# Side-chain substitutions in a minibinder against RusA

The target is the endodeoxyribonuclease RusA from the Terrabacteria group: MISFTVYGEPVAQGRPRATTVNGMTRLYDPKKSRDFKQYVKLAASDYRPAKLLEGPLELSVKVYKSTLKSFSKKKAAEAEQGLLRPSKKPDVDNYIKGIKDGLNKVIWHDDSQIVDLHVSKFYSQKPRIEIQVKPLSQEEEQLCLLLISKD

The starting design is a minibinder of 68 residues: FEEEFREYRQKYRFKMKLLRQWYKEILAAGGPNLKAELKIQREFVRAANKDYRKKKRKYREKLRRARQ

Predicted starting complex, target first:
Amino acid sequence: MISFTVYGEPVAQGRPRATTVNGMTRLYDPKKSRDFKQYVKLAASDYRPAKLLEGPLELSVKVYKSTLKSFSKKKAAEAEQGLLRPSKKPDVDNYIKGIKDGLNKVIWHDDSQIVDLHVSKFYSQKPRIEIQVKPLSQEEEQLCLLLISKD
Amino acid sequence: FEEEFREYRQKYRFKMKLLRQWYKEILAAGGPNLKAELKIQREFVRAANKDYRKKKRKYREKLRRARQ
């Protein structure tokens, strides 16, 4: 299992935008989403396996957004405990697109390997994204069961 | 010790590959914030190199003590 944190304000995947270069229209990612993908890639590189993960994977992501300036001290404390959670845009799906793009070819070969996906949004005074990647291959699952059974 | 530093060095080399690719993307995109983006990218390069030098020094220290 690979586990790490990307510190900083989480950024959801932006919509591609059209622009004209040398008289030709092309699509590109918004700059903010592009920068965040780089931060995810760089953070993940410290945890890159010698051999990229193969087979089915479980991806778990916790998104911690900054508490709002309008929060009272009590409301901010409740938010930190997970009792008050972000229920407005961006959607959790949009965060995952950027994270998967950042981890692709760094931790695993292809996004299609993700068969289980868990995503949660929270508030925190320490904005970050916590990422866990768990191999679910029968070989690795069998090894984990053997190690647990000896306990 | 040698296996741990070898694995670290492979990760460092991959990170430098990512940083070089990011540099190329900044240049290709261009735009009004080019200098600011290059400055940020250079700071990541400097931090990675500083960490590499620190880890390499610690490895050489361990090797020297094991030989004594």
């Amino acid at each position: 299992m690979i586990s790490f944190t990307v510190y900083g304000e989480p950024v959801a995947q932006g919509r591609p935008r059209a622009t004209t270069v040398n008289g030709m229209t092309r699509l590109y990612d918004p700059k903010k989403s592009r920068d965040f993908k780089q931060y995810v890639k760089l953070a993940a590189s410290d945890y890159r396996p010698a051999k990229l993960l193969e087979g089915p994977l479980e991806l778990s992501v916790k998104v911690y957004k900054s508490t709002l300036k309008s929060f009272s001290k009590k409301k901010a404390a409740e938010a930190e405990q997970g009792l008050l959670r972000p229920s407005k845009k961006p959607d959790v799906d949009n965060y995952i697109k950027g994270i998967k793009d950042g981890l692709n070819k760094v931790i695993w070969h292809d996004d299609s390997q993700i068969v289980d996906l868990h995503v949660s949004k929270f508030y925190s005074q320490k904005p970050r994204i916590e990422i866990q990647v768990k191999p679910l291959s029968q070989e690795e699952e069998q090894l984990c069961l053997l190690l647990i059974s000896k306990d | 010790f040698e296996e741990e530093f070898r694995e670290y060095r492979q990760k460092y080399r991959f990170k430098m590959k990512l940083l070089r690719q990011w540099y190329k993307e900044i240049l290709a995109a261009g735009g009004p914030n080019l200098k600011a983006e290059l400055k940020i990218q250079r700071e990541f390069v400097r931090a990675a190199n500083k960490d590499y030098r620190k880890k390499k020094r610690k490895y050489r220290e361990k090797l020297r003590r094991a030989r004594q």

The site is a largely helical stretch of the target from Lys31 to Tyr47, together with the loop residues Arg48, Lys105 and Val106. Tyr39 and Leu42 give it a hydrophobic middle, bordered by Gln38 and Lys41. Lys31, Arg34 and Asp35 lie at one end, and Ser45 and Asp46 at the other.

The starting binder meets this surface with Lys11, Phe14, Lys15, Leu18, Leu19, Trp22 and Glu25 on its first helix, and Glu37 and Phe44 on its second. Each mutant is built on the current lead, the best design up to that point, and compared with it. All structures, and all gains, losses and ties, are computed rather than measured.

## Asn33 to Ser

Following the substitution of Asn33 to Ser, the complex is predicted to be about equally stable. This binder loop residue only grazes target Lys31, and the smaller serine does the same, so the exchange probably matters little. Binder Lys11 loses its contacts with target Asp46 at no evident cost. The starting design remains the lead.

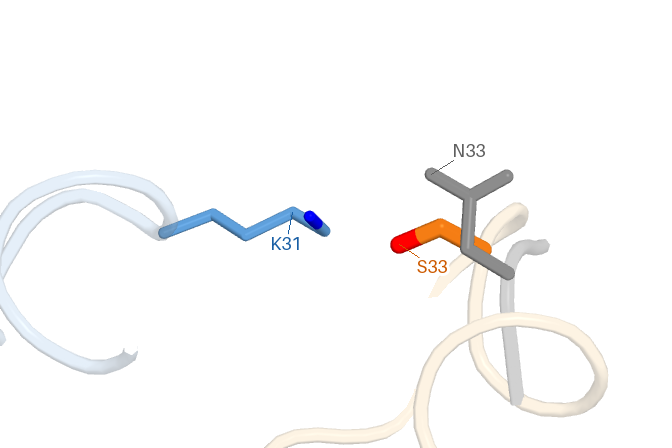
Asn33 to Ser beside target Lys31, with the old side chain in gray, the new one in orange and the target in blue. Here and below, any dashes link polar atoms that lie close in one sampled model; the discussion ignores those that don't recur across predictions.

## Lys11 to Arg

Lys11 to Arg gives what is predicted to be a better binder than the current lead. The lysine, on the first helix, rests against target Asp46 and hydrogen bonds to its backbone. Arginine keeps that packing but bonds to the backbone of target Arg48. Its longer reach and additional hydrogen-bond donors may suit the loop that follows the target helix. Binder Glu37 loses its salt bridge to target Arg34, but the mutant still becomes the lead.

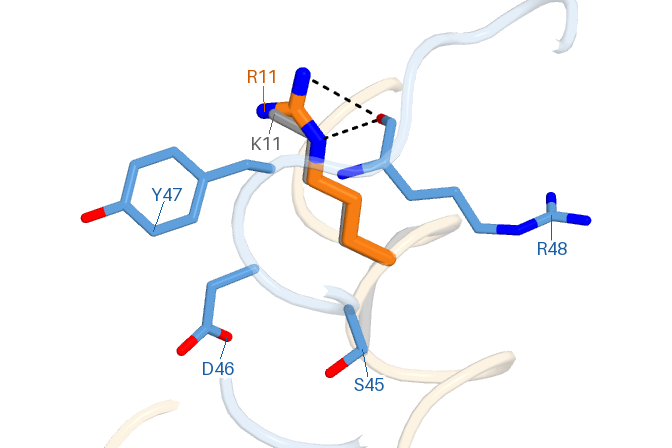
Lys11 to Arg, with target Ser45, Asp46, Tyr47 and Arg48.

## Phe14 to Leu and Leu18 to Trp

Engineered together into the current lead, Phe14 to Leu and Leu18 to Trp greatly loosen predicted binding. In the lead, Phe14 lies against target Ser45, Arg48 and Val106, while Leu18, a turn farther along, meets target Lys41 and Leu42. The mutant cannot be placed reliably on the target, so its contacts are unknown. Leucine may underfill the first site, or tryptophan may crowd the second, but the effects cannot be separated. Neither is kept.

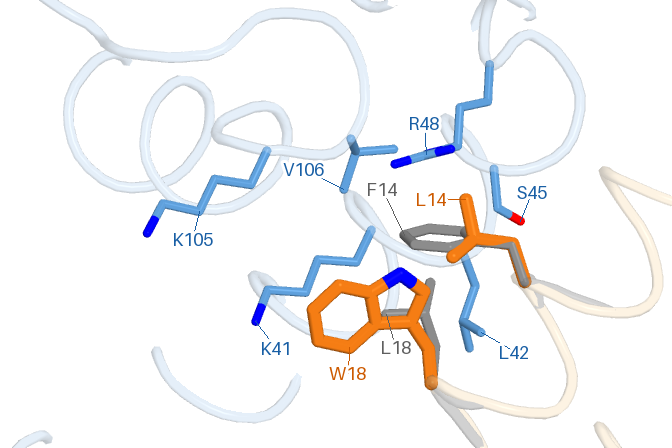
Phe14 to Leu and Leu18 to Trp, laid onto the earlier design's pose, with target Lys41, Leu42, Ser45, Arg48, Lys105 and Val106.

## Leu19 to Val

As a result of changing Leu19 to Val, computed affinity falls sharply. Binder Leu19 touches target Leu42 in the middle of the site, and with valine no dependable binding geometry emerges. Valine is also hydrophobic, but it is shorter and its branch next to the backbone is less favorable in a helix. Either property could explain the loss, and leucine stays.

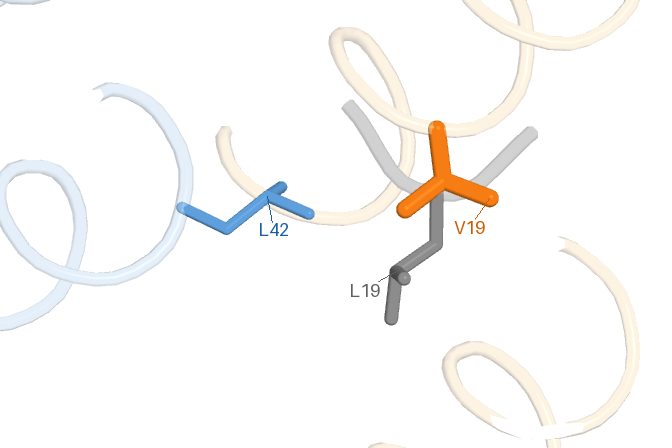
Leu19 to Val, with target Leu42.

## Lys15 to Val and Glu37 to Asp

The pairing of Lys15 to Val with Glu37 to Asp is of interest because it severely impairs modelled binding. In the lead, Lys15 lies against target Ser45 and forms a salt bridge with target Asp46, while Glu37 pairs with target Lys31 at the opposite end of the site. Valine removes the charge from the first pair, and aspartate shortens the reach of the second. The mutant's position is uncertain, and this result alone cannot divide the blame. Both substitutions are dropped.

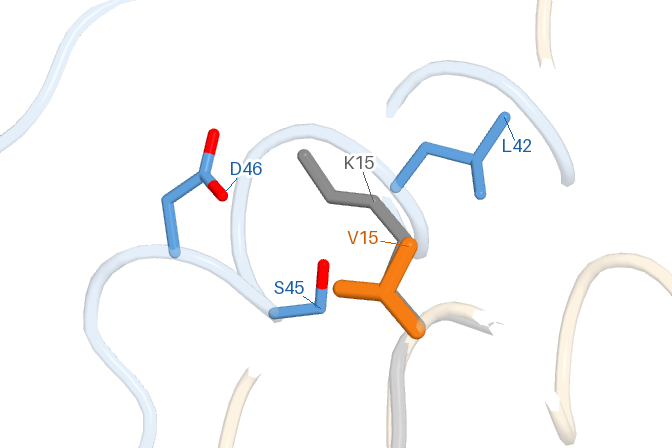
Lys15 to Val, laid onto the earlier design's pose, with target Leu42, Ser45 and Asp46.

## Lys15 to Leu

Following Lys15 to Leu, the complex is expected to be far less stable. No trustworthy arrangement is found, this time with position 15 changed alone. Leucine is well suited to a helix and could mimic some of lysine's packing, but it cannot pair with target Asp46. The missing charge is therefore a plausible cause, and the lead keeps its lysine.

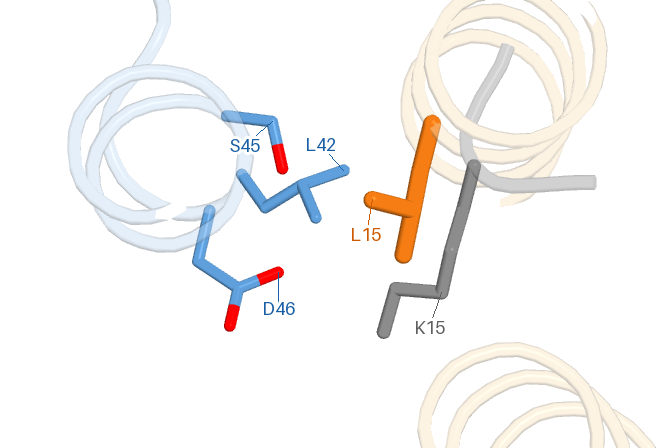
Lys15 to Leu, with target Leu42, Ser45 and Asp46.

## Arg11 to Glu

Arg11 to Glu yields a much poorer predicted binder than the current lead. Glutamate cannot donate the hydrogen bond that arginine makes to the backbone of target Arg48, and it would bring a negative charge close to target Asp46. Both explanations are inferred from the lead, because the mutant has no well-defined placement. Arg11 is retained.

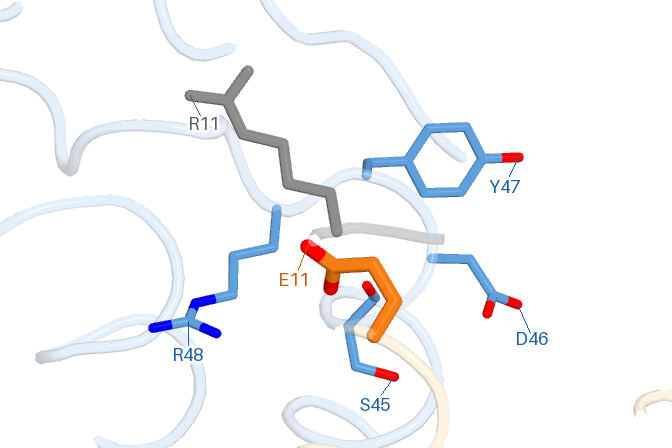
Arg11 to Glu, with target Ser45, Asp46, Tyr47 and Arg48.

## Lys15 to Asn

Introduced into the current lead, Lys15 to Asn greatly weakens computed binding. The model offers no reliable complex. Asparagine is polar, but it is short and neutral, so polarity alone seems unable to replace the salt bridge to target Asp46. Valine, leucine and asparagine differ in shape and all lack the positive charge of lysine, which again stays.

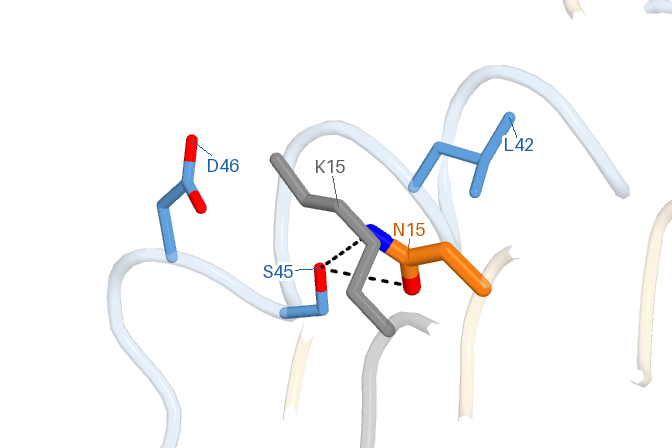
Lys15 to Asn, with target Leu42, Ser45 and Asp46.

## Arg11 to Tyr

With Arg11 changed to Tyr, predicted affinity drops steeply. How the mutant would sit is unresolved. Tyrosine is neutral, so repulsion from target Asp46 cannot account for every loss at this position. Lysine and arginine share a flexible chain with a positive, hydrogen-donating tip, which a rigid ring probably cannot imitate near the target backbone. The lead is unchanged.

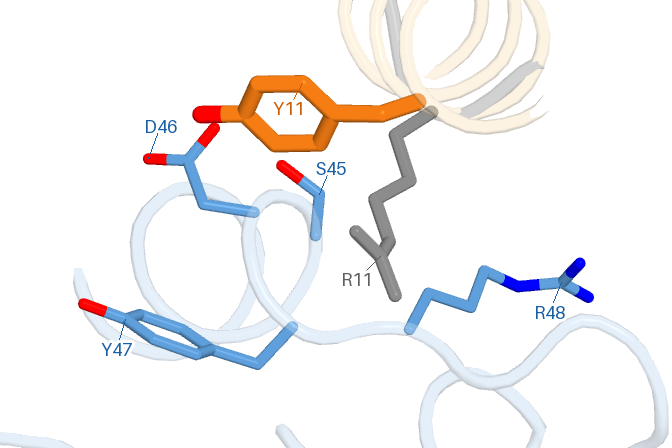
Arg11 to Tyr, laid onto the earlier design's pose, with target Ser45, Asp46, Tyr47 and Arg48.

## Trp22 to Tyr

Trp22 to Tyr merits a look because it impairs predicted binding. From the first helix, the tryptophan spans target Gln38, Tyr39 and Leu42, whereas tyrosine reaches only Gln38. Binder Glu25 also loses its hydrogen bond to that glutamine, although binder Glu37 regains its bridge to target Arg34. The smaller ring apparently covers too little of the hydrophobic middle, and tryptophan is kept.

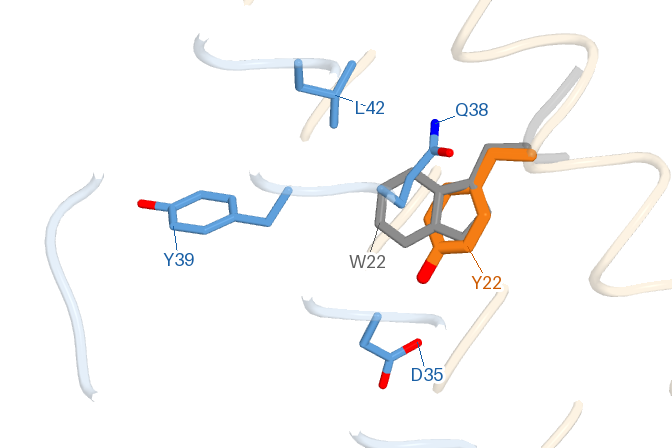
Trp22 to Tyr, with target Asp35, Gln38, Tyr39 and Leu42.

## Leu18 to Glu and Phe44 to Tyr

After Leu18 to Glu and Phe44 to Tyr, the modelled complex is less stable. Glu18 gains a salt bridge to target Lys41 but gives up leucine's contact with target Leu42. On the second helix, Tyr44 meets target Tyr39 and Leu42 as phenylalanine does. Elsewhere, binder Glu25 loses its bond to target Gln38, and binder Glu37 comes close to the like charge of target Asp35. The new ion pair may not repay the lost hydrophobic contact, though the added hydroxyl at position 44 could also contribute. Neither substitution is carried forward.

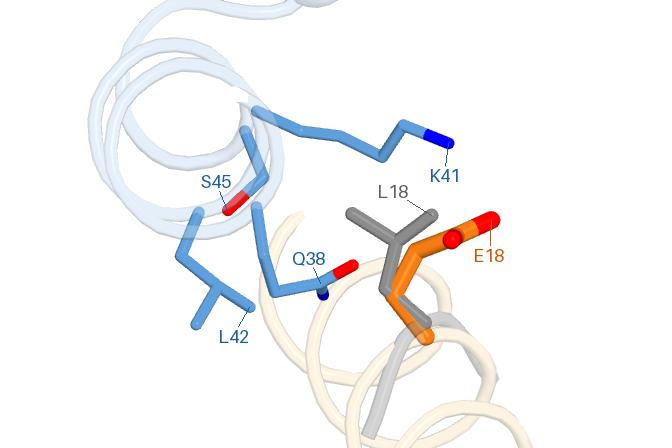
Leu18 to Glu, with target Gln38, Lys41, Leu42 and Ser45.

## Leu19 to Phe

Leu19 to Phe is expected to make a poorer binder than the current lead. The ring still touches target Leu42, but binder Lys15 no longer rests on target Ser45, while the bridge from binder Glu37 to target Arg34 returns. The extra bulk may shift the helix on the site. Since the smaller valine also fares badly, position 19 seems to depend on shape as well as hydrophobicity. Leucine remains.

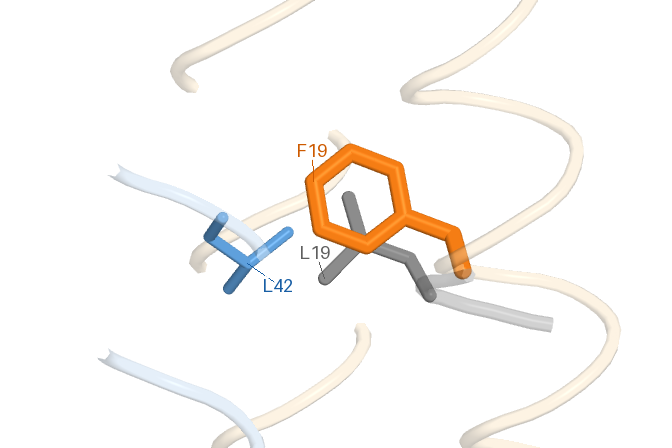
Leu19 to Phe, with target Leu42.

## Glu37 to Arg

Built into the current lead, Glu37 to Arg tightens predicted binding. The charge reversal on the second helix trades a salt bridge with target Lys31 for one with target Asp35, and binder Trp22 gains a hydrogen bond to the same aspartate. Arg37 also sits near the positive charge of target Arg34, but the gains around Asp35 appear to outweigh that repulsion. This mutant, carrying Arg11 and Arg37, becomes the lead.

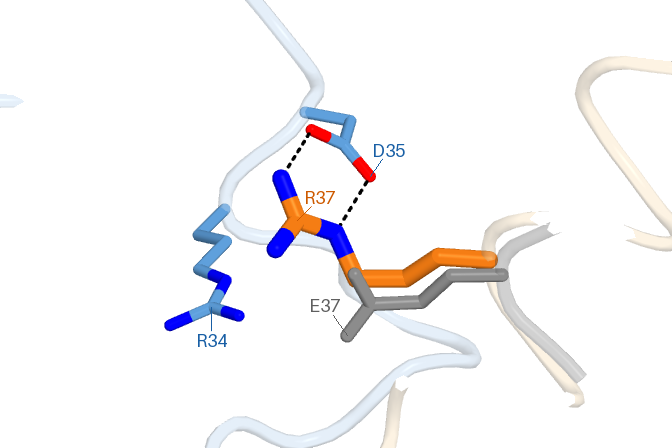
Glu37 to Arg, with the old binder laid onto the new pose, beside target Arg34 and Asp35.

## Phe14 to Asn

As a result of Phe14 to Asn, computed affinity decreases greatly. The mutant has no convincing position on the target. In the lead, the phenyl ring presents a broad nonpolar face to target Ser45, Arg48 and Val106, which a small polar amide probably cannot replace. Asparagine is also a weak helix former. Phe14 is kept.

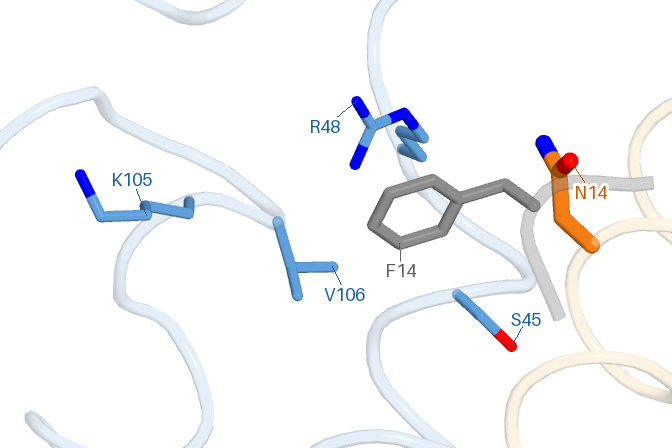
Phe14 to Asn, with target Ser45, Arg48, Lys105 and Val106.

## Leu18 to Tyr

Leu18 to Tyr is instructive because it badly impairs expected binding. Leucine fits against target Lys41 and Leu42, whereas the tyrosine mutant cannot be positioned with confidence. A large ring may not fit between the helices here, a reading consistent with the earlier double mutant containing Trp18. The lead retains leucine.

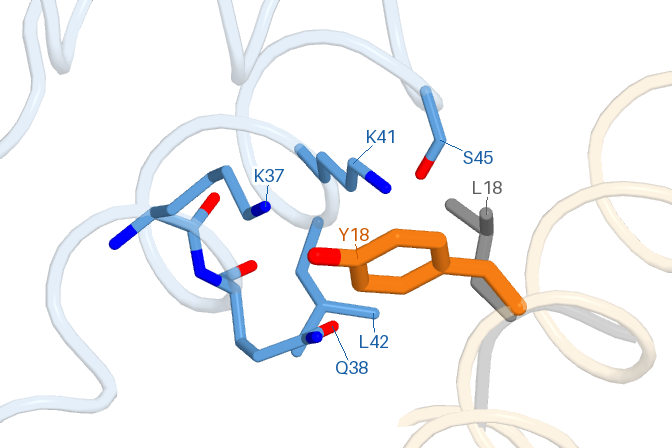
Leu18 to Tyr, laid onto the earlier design's pose, with target Lys37, Gln38, Lys41, Leu42 and Ser45.

## Asn33 to Glu and Arg60 to Leu

Following Asn33 to Glu and Arg60 to Leu, the complex is predicted to be more stable. In the lead, loop residue Asn33 just brushes target Leu27, and Glu33 makes no persistent contact. Position 60, on the second helix, has no lasting contact with the target as either arginine or leucine. The contacts do not explain the gain, and neither substitution can be credited alone. Both are kept.

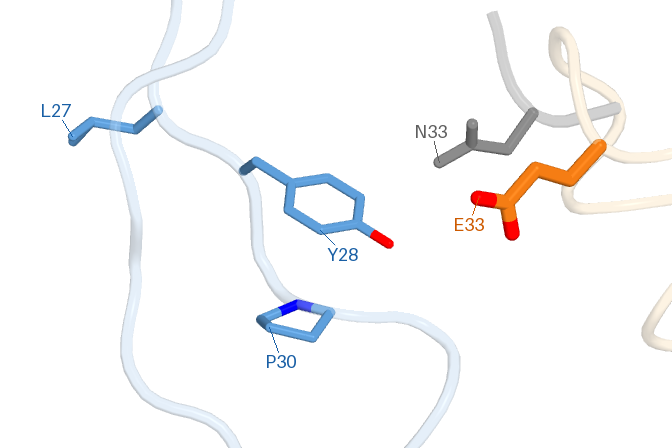
Asn33 to Glu, with target Leu27, Tyr28 and Pro30.

## The final design and what the target favors

This last mutant is the best design overall, and is predicted to be a far better binder than the start. It combines Lys11 to Arg, Asn33 to Glu, Glu37 to Arg and Arg60 to Leu, and its interface is modelled with confidence.

The final sequence is: FEEEFREYRQRYRFKMKLLRQWYKEILAAGGPELKARLKIQREFVRAANKDYRKKKRKYLEKLRRARQ

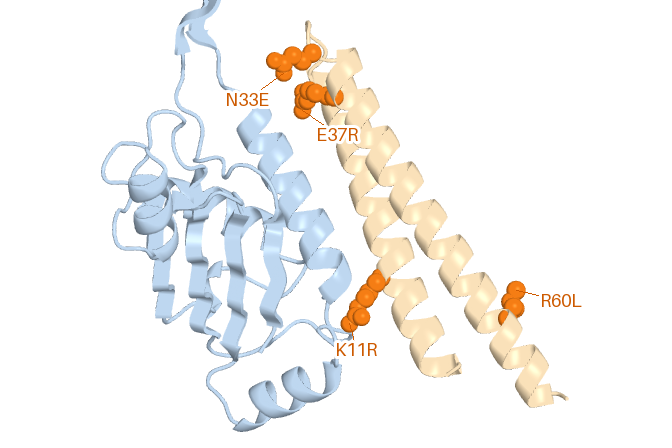
The whole final complex, with the target in pale blue, the binder in pale orange and the side chains that differ from the start as orange spheres.

The predictions favor a closely fitted hydrophobic center. Binder Leu18, Leu19, Trp22 and Phe44 gather around target Leu42, while binder Trp22, Ile40 and Phe44 cover target Tyr39. Among the residues tried, leucine is preferred at positions 18 and 19 and the broad tryptophan ring at 22. Phenylalanine at 14 extends the packing to target Arg48 and Val106. Binder Glu25 hydrogen bonds to target Gln38, although its contribution, like those of Ile40 and Phe44, is not tested separately.

Around this center, the predictions favor long, positively charged binder side chains: Arg11 reaching the backbone of target Arg48, Lys15 paired with target Asp46, and Arg37 paired with target Asp35. They disfavor removing the positive charge at 11 or 15, shrinking the aromatic residues at 14 or 22, placing a ring at 18, and making position 19 either smaller or bulkier.